# Designing an antibody against an iron-only hydrogenase system regulator

The target is the iron-only hydrogenase system regulator from Erysipelotrichaceae bacterium: MENLGTINIFIHHPDEDITLNIQKLLTSYASLIIGRLGIPDRESGYNLITAIVKGRIEDITSLSNKLNDLDHVSATPVLTTIDIQ

The starting antibody Fv, with its heavy chain (HC) and light chain (LC) each numbered sequentially: VH: EVQLQESGPSLVKPSQTLSLTCSVTGDSQIIFKLSWIRKFPGNKLEYMGYINSAGTPDYHPSLKSRISITRDTSKNQHYLQLSSVTTEDTATYYCANRGYSYWGEGTLVTVSA VL: DIVLTQSPATLSVTPGDSVSLSCRASQSFISFAHWYQQKSHESPRLLIKYTDETASGIPSRFSGSGSGTDFTLSINSVETEDFGMYFCQQSDGSLRTFGGGTKLEIK

A model of the two together, with the target as the first chain:
């Protein structure tokens, strides 16, 4: 069963190392990611990345959990309730 | 290399507040996400809670009425307070990062009169 | 609430044997099982993360598998340094519960 949704990634204290680790994770799940948008919030010093994902719930959850294990990062999946074939 | 070290009193009387500090040193950057775990006599491990990147704690439901987890990012230190302790709170207390790849050495806290 | 049940409680083996340690979750939607080794007078050491990923610096004789409610840590050709306690741990939202442990000891 495939799901369509987003993983919303908020970076509380951006630096080169955390950015590289996020990119490595996203690259390792490239087949899951069908689009993404990254916007820095220059006033707060925080960054937001939204990954648009399509795949099995297990793979979406796996990526979210690995992102959440990174320091300075909060990742929140939002899934549709419609099963996508 | 990252090093985590717990510190605080090793003996606490019943009904008092147990207070511990986790200091983070080494080559690492500031650690924002940190968990507290304790090991009881008899080798049982209990997750107590953690503090997230935004500074918001999340506590195990069994402890939520008497636990406080806070941090001071300028000192790279995290703090645990456990109020109204009893002898059942006697344990070795550990701090660990969110991914559990770094653990402190642990500190034994004994609760006795 | 997810309860992790580890079996057996004690596993007695001869060095060179291959063994499997079991961790069973009370609910089927556990995301991952993580595995830790703890020897006497040491802090826990992460062995396996995310069910089947070996942590940095861990010998290849350790491997993990499982899905749903059933998770397994495998040790191929146990060495004398491997004796000690093994804990599984799950993450489900913010809760990170541990199993009761399996003691691996020399026969």
């Amino acid at each position: 069963m495939e799901n369509l949704g987003t993983i919303n990634i908020f970076i509380h204290h951006p630096d080169e190392d955390i950015t590289l680790n996020i990119q490595k994770l996203l690259t390792s799940y490239a087949s899951l990611i069908i689009g993404r948008l990254g916007i820095p919030d220059r006033e707060s010093g925080y960054n937001l990345i939204t990954a648009i994902v399509k795949g099995r719930i297990e793979d979406i959850t796996s990526l979210s959990n690995k992102l959440n294990d990174l320091d300075h990062v909060s990742a929140t999946p939002v899934l549709t309730t419609i099963d996508i074939q | 290399e990252v090093q985590l070290q717990e510190s605080g009193p090793s003996l606490v009387k019943p009904s008092q507040t147990l207070s511990l500090t986790c200091s983070v040193t080494g080559d690492s950057q500031i650690i924002f996400k940190l968990s507290w775990i304790r090991k009881f006599p008899g080798n049982k491990l209990e997750y107590m809670g953690y503090i997230n990147s935004a500074g918001t704690p999340d506590y195990h439901p069994s402890l939520k009425s008497r636990i406080s987890i806070t941090r001071d990012t300028s000192k790279n230190q995290h703090y645990l307070q456990l109020s109204s302790v009893t002898t059942e709170d006697t344990a070795t207390y550990y701090c660990a990062n969110r991914g559990y790849s770094y653990w402190g050495e642990g500190t034994l806290v004994t609760v006795s009169a | 609430d997810i309860v992790l049940t580890q079996s057996p409680a004690t596993l007695s083996v001869t060095p060179g044997d291959s063994v499997s340690l079991s961790c069973r979750a009370s609910q089927s939607f556990i995301s991952f099982a993580h595995w830790y080794q703890q020897k006497s007078h040491e802090s826990p050491r992460l062995l396996i993360k995310y069910t089947d990923e070996t942590a940095s610096g861990i010998p290849s004789r350790f491997s993990g598998s499982g899905s749903g409610t059933d998770f397994t840590l495998s040790i191929n050709s146990v060495e004398t340094e491997d004796f000690g306690m093994y804990f599984c741990q799950q993450s489900d939202g913010s809760l990170r519960t541990f199993g009761g442990g399996t003691k691996l000891e020399i026969k």

Every structure and binding effect described here is computed, not measured.

(1) Lysine in place of HC Phe32, in CDR-H1, is predicted to weaken binding relative to the starting design. The phenylalanine rests against target His13 and His72, while its backbone hydrogen bonds to target Asp71. The mutant has no reliable pose, but a flexible, charged side chain may be a poor match for those histidine rings.

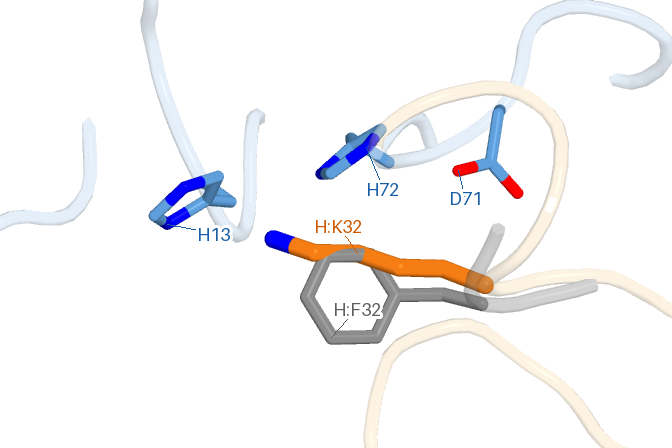
Lysine in place of HC Phe32, overlaid on the earlier pose, with the old side chain gray, the new one orange, and target His13, Asp71 and His72 blue. Here and below, any dashes link polar atoms that lie close in one sampled model; a bond that most other predictions lack is treated as absent in the text.

(2) This mutant puts serine in place of HC Ile30, LC Phe32 and LC Tyr50, and histidine in place of HC Ile31. Predicted binding weakens. In the running best, LC Phe32 lies against target Ser62, and LC Tyr50 leans on target Lys66 and hydrogen bonds to target Asp69. Serine is probably too short to do the tyrosine's job, though the new pose is uncertain and no single replacement can be blamed.

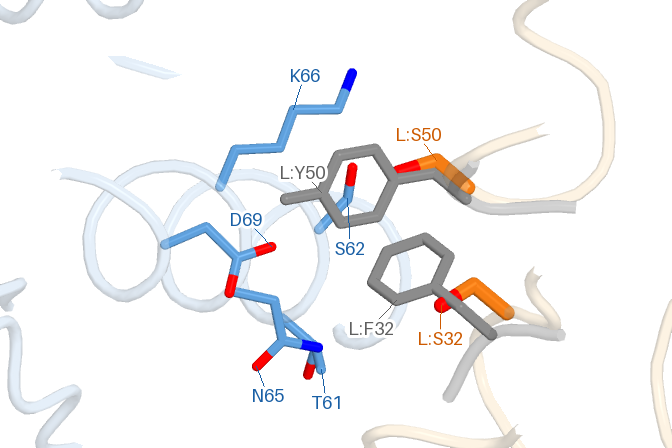
Serines in place of LC Phe32 and LC Tyr50, overlaid on the earlier pose near target Ser62, Lys66 and Asp69.

(3) Glutamine in place of HC Phe32, lysine in place of HC Ser53, leucine in place of LC Phe32 and serine in place of LC Tyr50 are together predicted to weaken binding. Aromatic rings leave both chains, and a long, charged side chain arrives where HC Ser53 only grazes target His12, Val73 and Ser74. Either could hurt, but the mutant cannot be placed reliably.

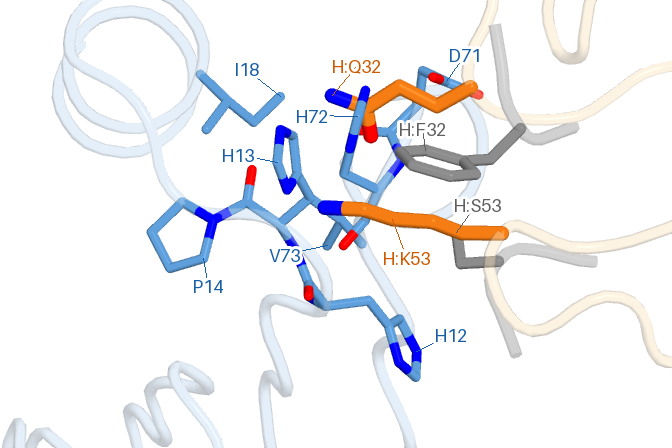
Lysine in place of HC Ser53 and glutamine in place of HC Phe32, overlaid on the earlier pose near target His12, His13 and His72.

(4) On its own, serine in place of HC Ile30 is predicted to weaken binding. The isoleucine hydrogen bonds to target His72 through its backbone, which serine could also do. With no dependable pose for the mutant, the contacts leave this result unexplained.

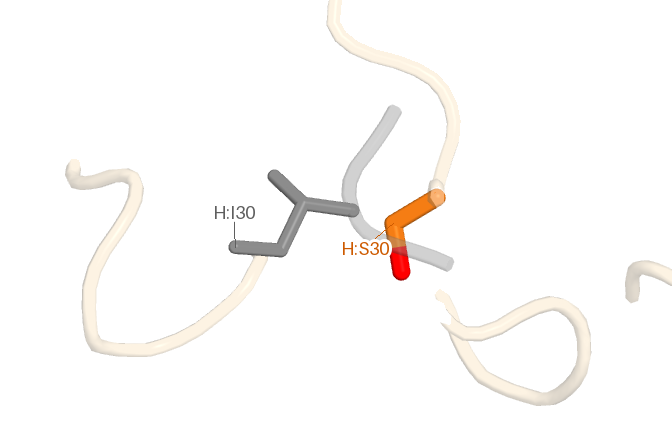
Serine in place of HC Ile30, overlaid on the earlier pose.

(5) Glutamine in place of HC Ile30, aspartate in place of LC Ser31 and asparagine in place of LC Phe32 leave predicted binding about the same. The glutamine keeps the backbone bond to target His72, and LC position 31 makes no lasting contact either way. The ring against target Ser62 is gone, which suggests it is dispensable. The starting design remains the running best.

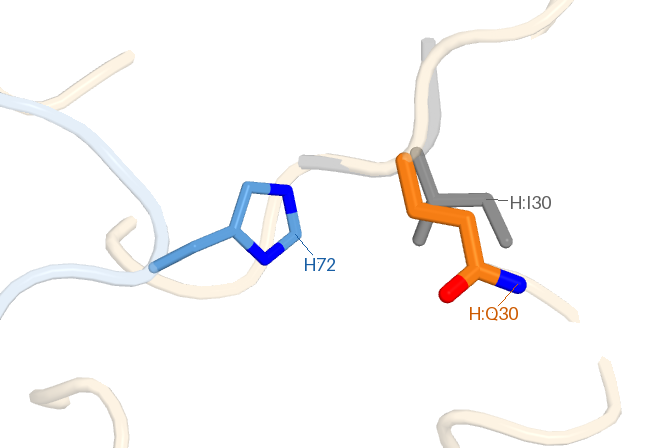
Glutamine in place of HC Ile30, beside target His72.

(6) Next come histidine in place of HC Gln29, glutamate in place of HC Lys33, threonine in place of LC Phe32 and tryptophan in place of LC Tyr50. The set is predicted to weaken binding. In the running best, HC Gln29 hydrogen bonds to target Asp15, and HC Lys33 to the backbone of target Asn68 and Val73. Glutamate cannot donate to backbone carbonyls as lysine does, one plausible cost in a mutant whose pose is unresolved.

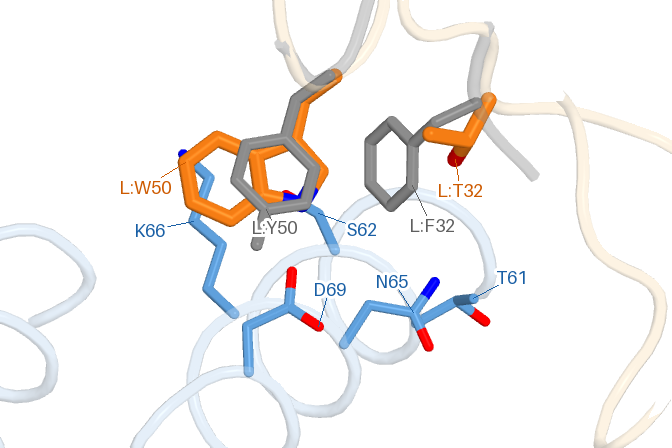
Tryptophan in place of LC Tyr50 and threonine in place of LC Phe32, overlaid on the earlier pose near target Ser62, Lys66 and Asp69.

(7) With asparagine in place of HC Ser53, threonine in place of LC Tyr50 and valine in place of LC Arg96, binding is predicted to weaken. The arginine, in CDR-L3, forms a salt bridge with target Asp69, the same carboxylate the tyrosine holds. No trustworthy pose emerges, but the shorter, uncharged replacements probably leave that acid poorly paired.

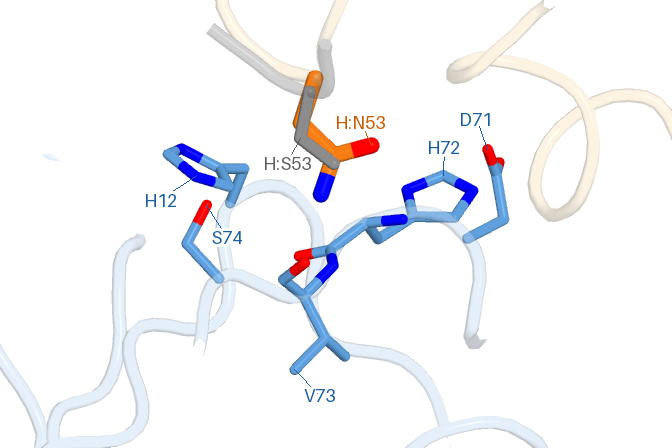
Asparagine in place of HC Ser53, overlaid on the earlier pose near target His12, Val73 and Ser74.

(8) Serine in place of both HC Ile30 and HC Ile31, leucine in place of HC Ser53 and glutamate in place of LC Phe32 are predicted to strengthen binding greatly. Where the CDR-H2 serine only brushed the surface, leucine nestles against target His72 and Val73, plausibly burying more nonpolar area. LC Glu32 hydrogen bonds to target Ser62. The pose also shifts, adding hydrogen bonds from HC Asp27 to target His72, HC Asn97 to target Asp71, and between the backbones of HC Gly99 and target Asp69. HC position 30 loses its bond to target His72, and HC Phe32 leaves target His13. The credit belongs to the whole set, which becomes the running best.

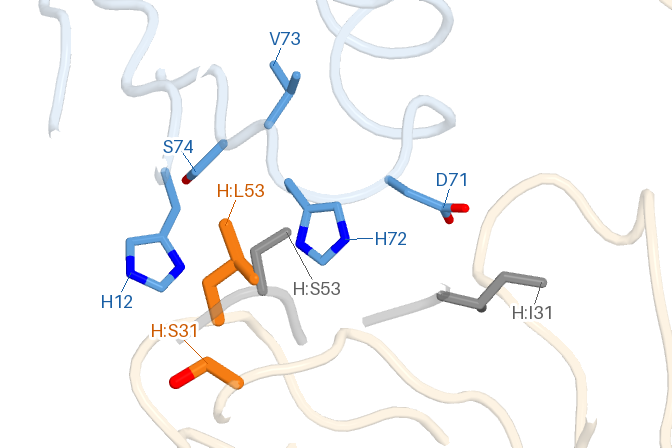
Leucine in place of HC Ser53 and serine in place of HC Ile31, near target His12, His72 and Val73.

(9) Leucine in place of LC Ile30, in CDR-L1, makes little difference to predicted binding. It keeps the contact with target Thr61 and also reaches target Glu58. The similar nonpolar side chains seem interchangeable here, and the running best keeps isoleucine.

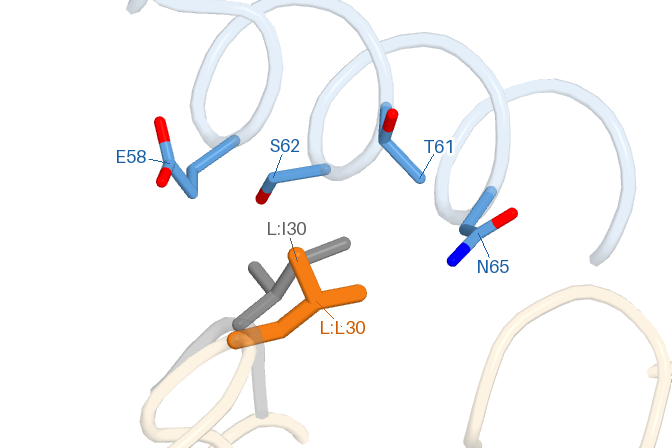
Leucine in place of LC Ile30, near target Glu58 and Thr61.

(10) This mutant has glutamine in place of HC Arg98, arginine in place of LC Tyr50, leucine in place of LC Gly93 and asparagine in place of LC Arg96. The combination is predicted to weaken binding sharply. Apart from the glycine, every replaced residue contacts target Asp69. Dismantling that cluster is a likely cause, although the new arrangement is unclear.

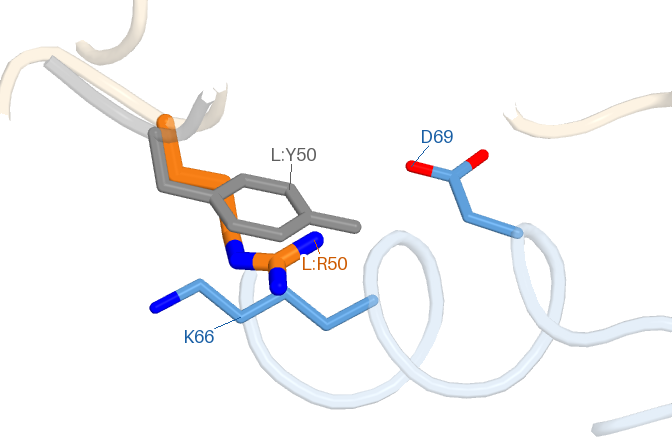
Arginine in place of LC Tyr50, overlaid on the earlier pose near target Lys66 and Asp69.

(11) Isoleucine in place of HC Phe32 is predicted to strengthen binding, and joins the running best. The ring sat against target Asp71 and His72, whereas isoleucine only skims the aspartate. Next door, however, HC Ser31 now settles onto target His72 and pairs with it backbone to backbone. A smaller side chain may let the loop fit closer, though size is probably not everything, since lysine here lowered predicted binding in the starting design.

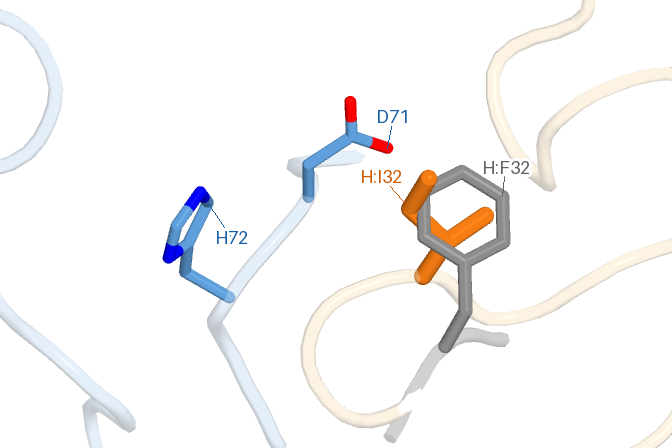
Isoleucine in place of HC Phe32, near target Asp71 and His72.

(12) Aspartate in place of both HC Ser30 and HC Lys33, with valine in place of LC Ile30, is predicted to weaken binding severely. None of the new residues holds a steady contact. The lysine's bonds to the backbone of target Asn68, Leu70 and Val73 vanish, as does LC packing against target Thr61, and HC Ser31 no longer rests on target His72. A short acid probably suits those backbone carbonyls badly.

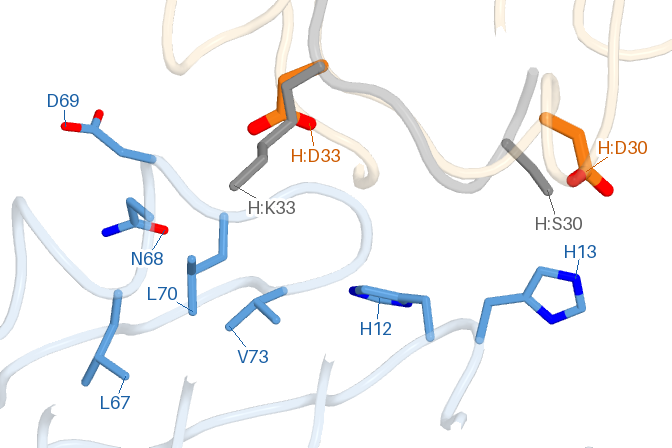
Aspartates in place of HC Lys33 and HC Ser30, near target His12, Asn68, Leu70 and Val73.

(13) Valine in place of HC Gln29, asparagine in place of HC Ser31 and tyrosine in place of HC Arg98 are predicted to strengthen binding. Asparagine keeps the serine's hold on target His72, and its longer amide adds a hydrogen bond to target His13. In CDR-H3, tyrosine lies against target Asn68, where arginine lay against target Asp69. HC Leu53 gains contact with target His12, HC Gly99 loses its backbone bond, and the valine stays off the interface. Their contributions cannot be separated, and all three replacements enter the running best.

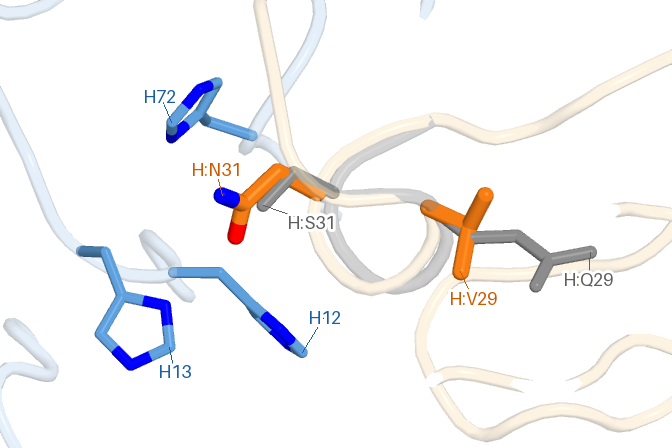
Asparagine in place of HC Ser31 and valine in place of HC Gln29, with target His12, His13 and His72.

(14) With valine in place of HC Tyr98, proline in place of HC Tyr102 and histidine in place of LC Tyr50, predicted binding weakens greatly. Histidine preserves the contacts with target Lys66 and Asp69, but valine hardly reaches target Asn68, and proline gives up the tyrosine's hydrogen bond and packing with target Asp71. LC Glu53 also loses its salt bridge to target Lys66. New contacts between HC Tyr100 and target Asp69 apparently cannot compensate.

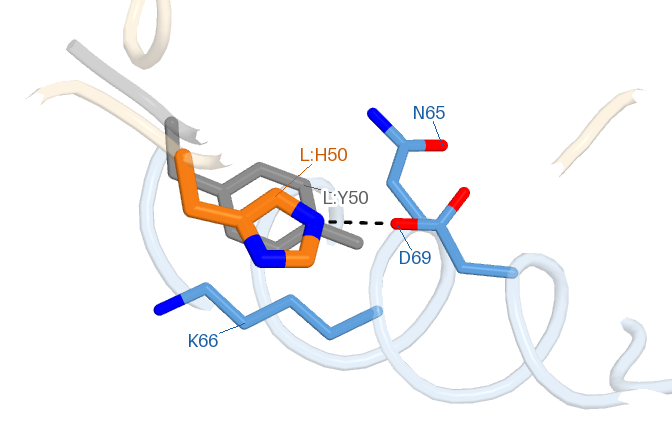
Histidine in place of LC Tyr50, near target Asn65, Lys66 and Asp69.

(15) Phenylalanine in place of HC Leu53, glutamate in place of HC Gly99 and isoleucine in place of LC Tyr50 are predicted to weaken binding by a wide margin. The pose is too uncertain to show why. The ring may crowd the leucine's spot against target His12, His72 and Val73, while target Asp69 would lose its tyrosine partner and gain an acidic neighbor.

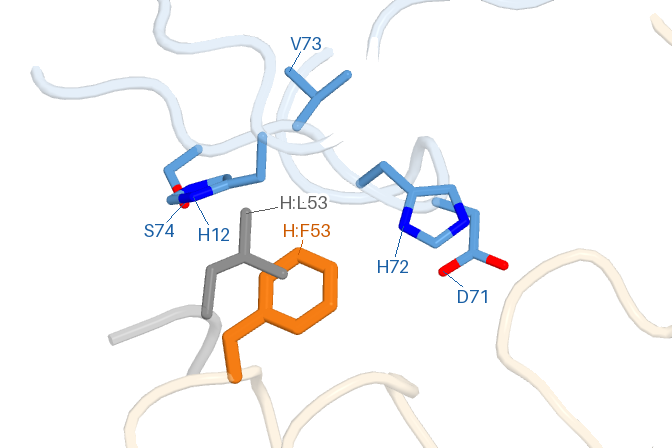
Phenylalanine in place of HC Leu53, overlaid on the earlier pose near target His12, His72 and Val73.

(16) Leucine in place of HC Lys33 is predicted to weaken binding. It fits against target Asn68 and Ser74, but cannot make the lysine's hydrogen bonds to the target backbone. Other bonds rearrange: HC Asn31 switches from target His13 to His12, HC Tyr98 gains target Asn65, and HC Asn97 releases target Asp71. This lone replacement suggests that packing is no substitute for the lysine's amino group.

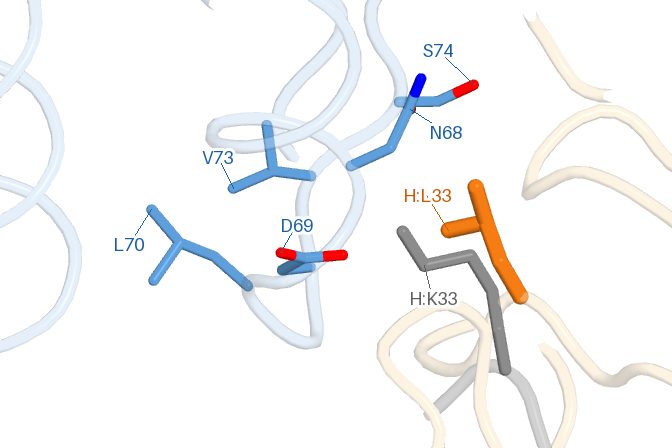
Leucine in place of HC Lys33, near target Asn68, Leu70, Val73 and Ser74.

The overall best is mutant 13, predicted to bind far more strongly than the starting design. It carries HC Val29, Ser30, Asn31, Ile32, Leu53 and Tyr98, plus LC Glu32: VH: EVQLQESGPSLVKPSQTLSLTCSVTGDSVSNIKLSWIRKFPGNKLEYMGYINLAGTPDYHPSLKSRISITRDTSKNQHYLQLSSVTTEDTATYYCANYGYSYWGEGTLVTVSA VL: DIVLTQSPATLSVTPGDSVSLSCRASQSFISEAHWYQQKSHESPRLLIKYTDETASGIPSRFSGSGSGTDFTLSINSVETEDFGMYFCQQSDGSLRTFGGGTKLEIK

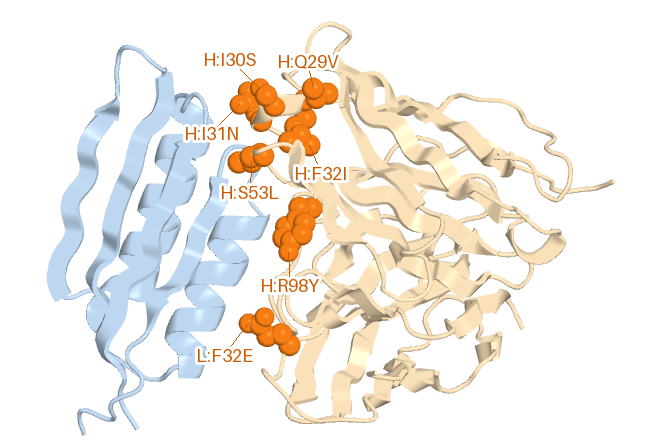
The final complex, with the target pale blue, the binder pale orange, and side chains that differ from the start as orange spheres.

The predictions favor lysine at HC position 33, donating hydrogen bonds to the backbone of target Asn68, Leu70 and Val73. Around the target's histidines, they favor a medium nonpolar side chain like HC Leu53, an amide like HC Asn31, and isoleucine over phenylalanine at HC position 32. The target's charged residues are best met by polar partners: LC Tyr50 and LC Arg96 for Asp69, HC Asn97 and HC Tyr102 for Asp71, and LC Glu53 for Lys66. HC Tyr98 adds a ring against target Asn68.

The predictions argue against leucine at HC position 33. On the less direct evidence of combined replacements, they also disfavor acids there, and the removal of side chains that pair with target Asp69 and Asp71.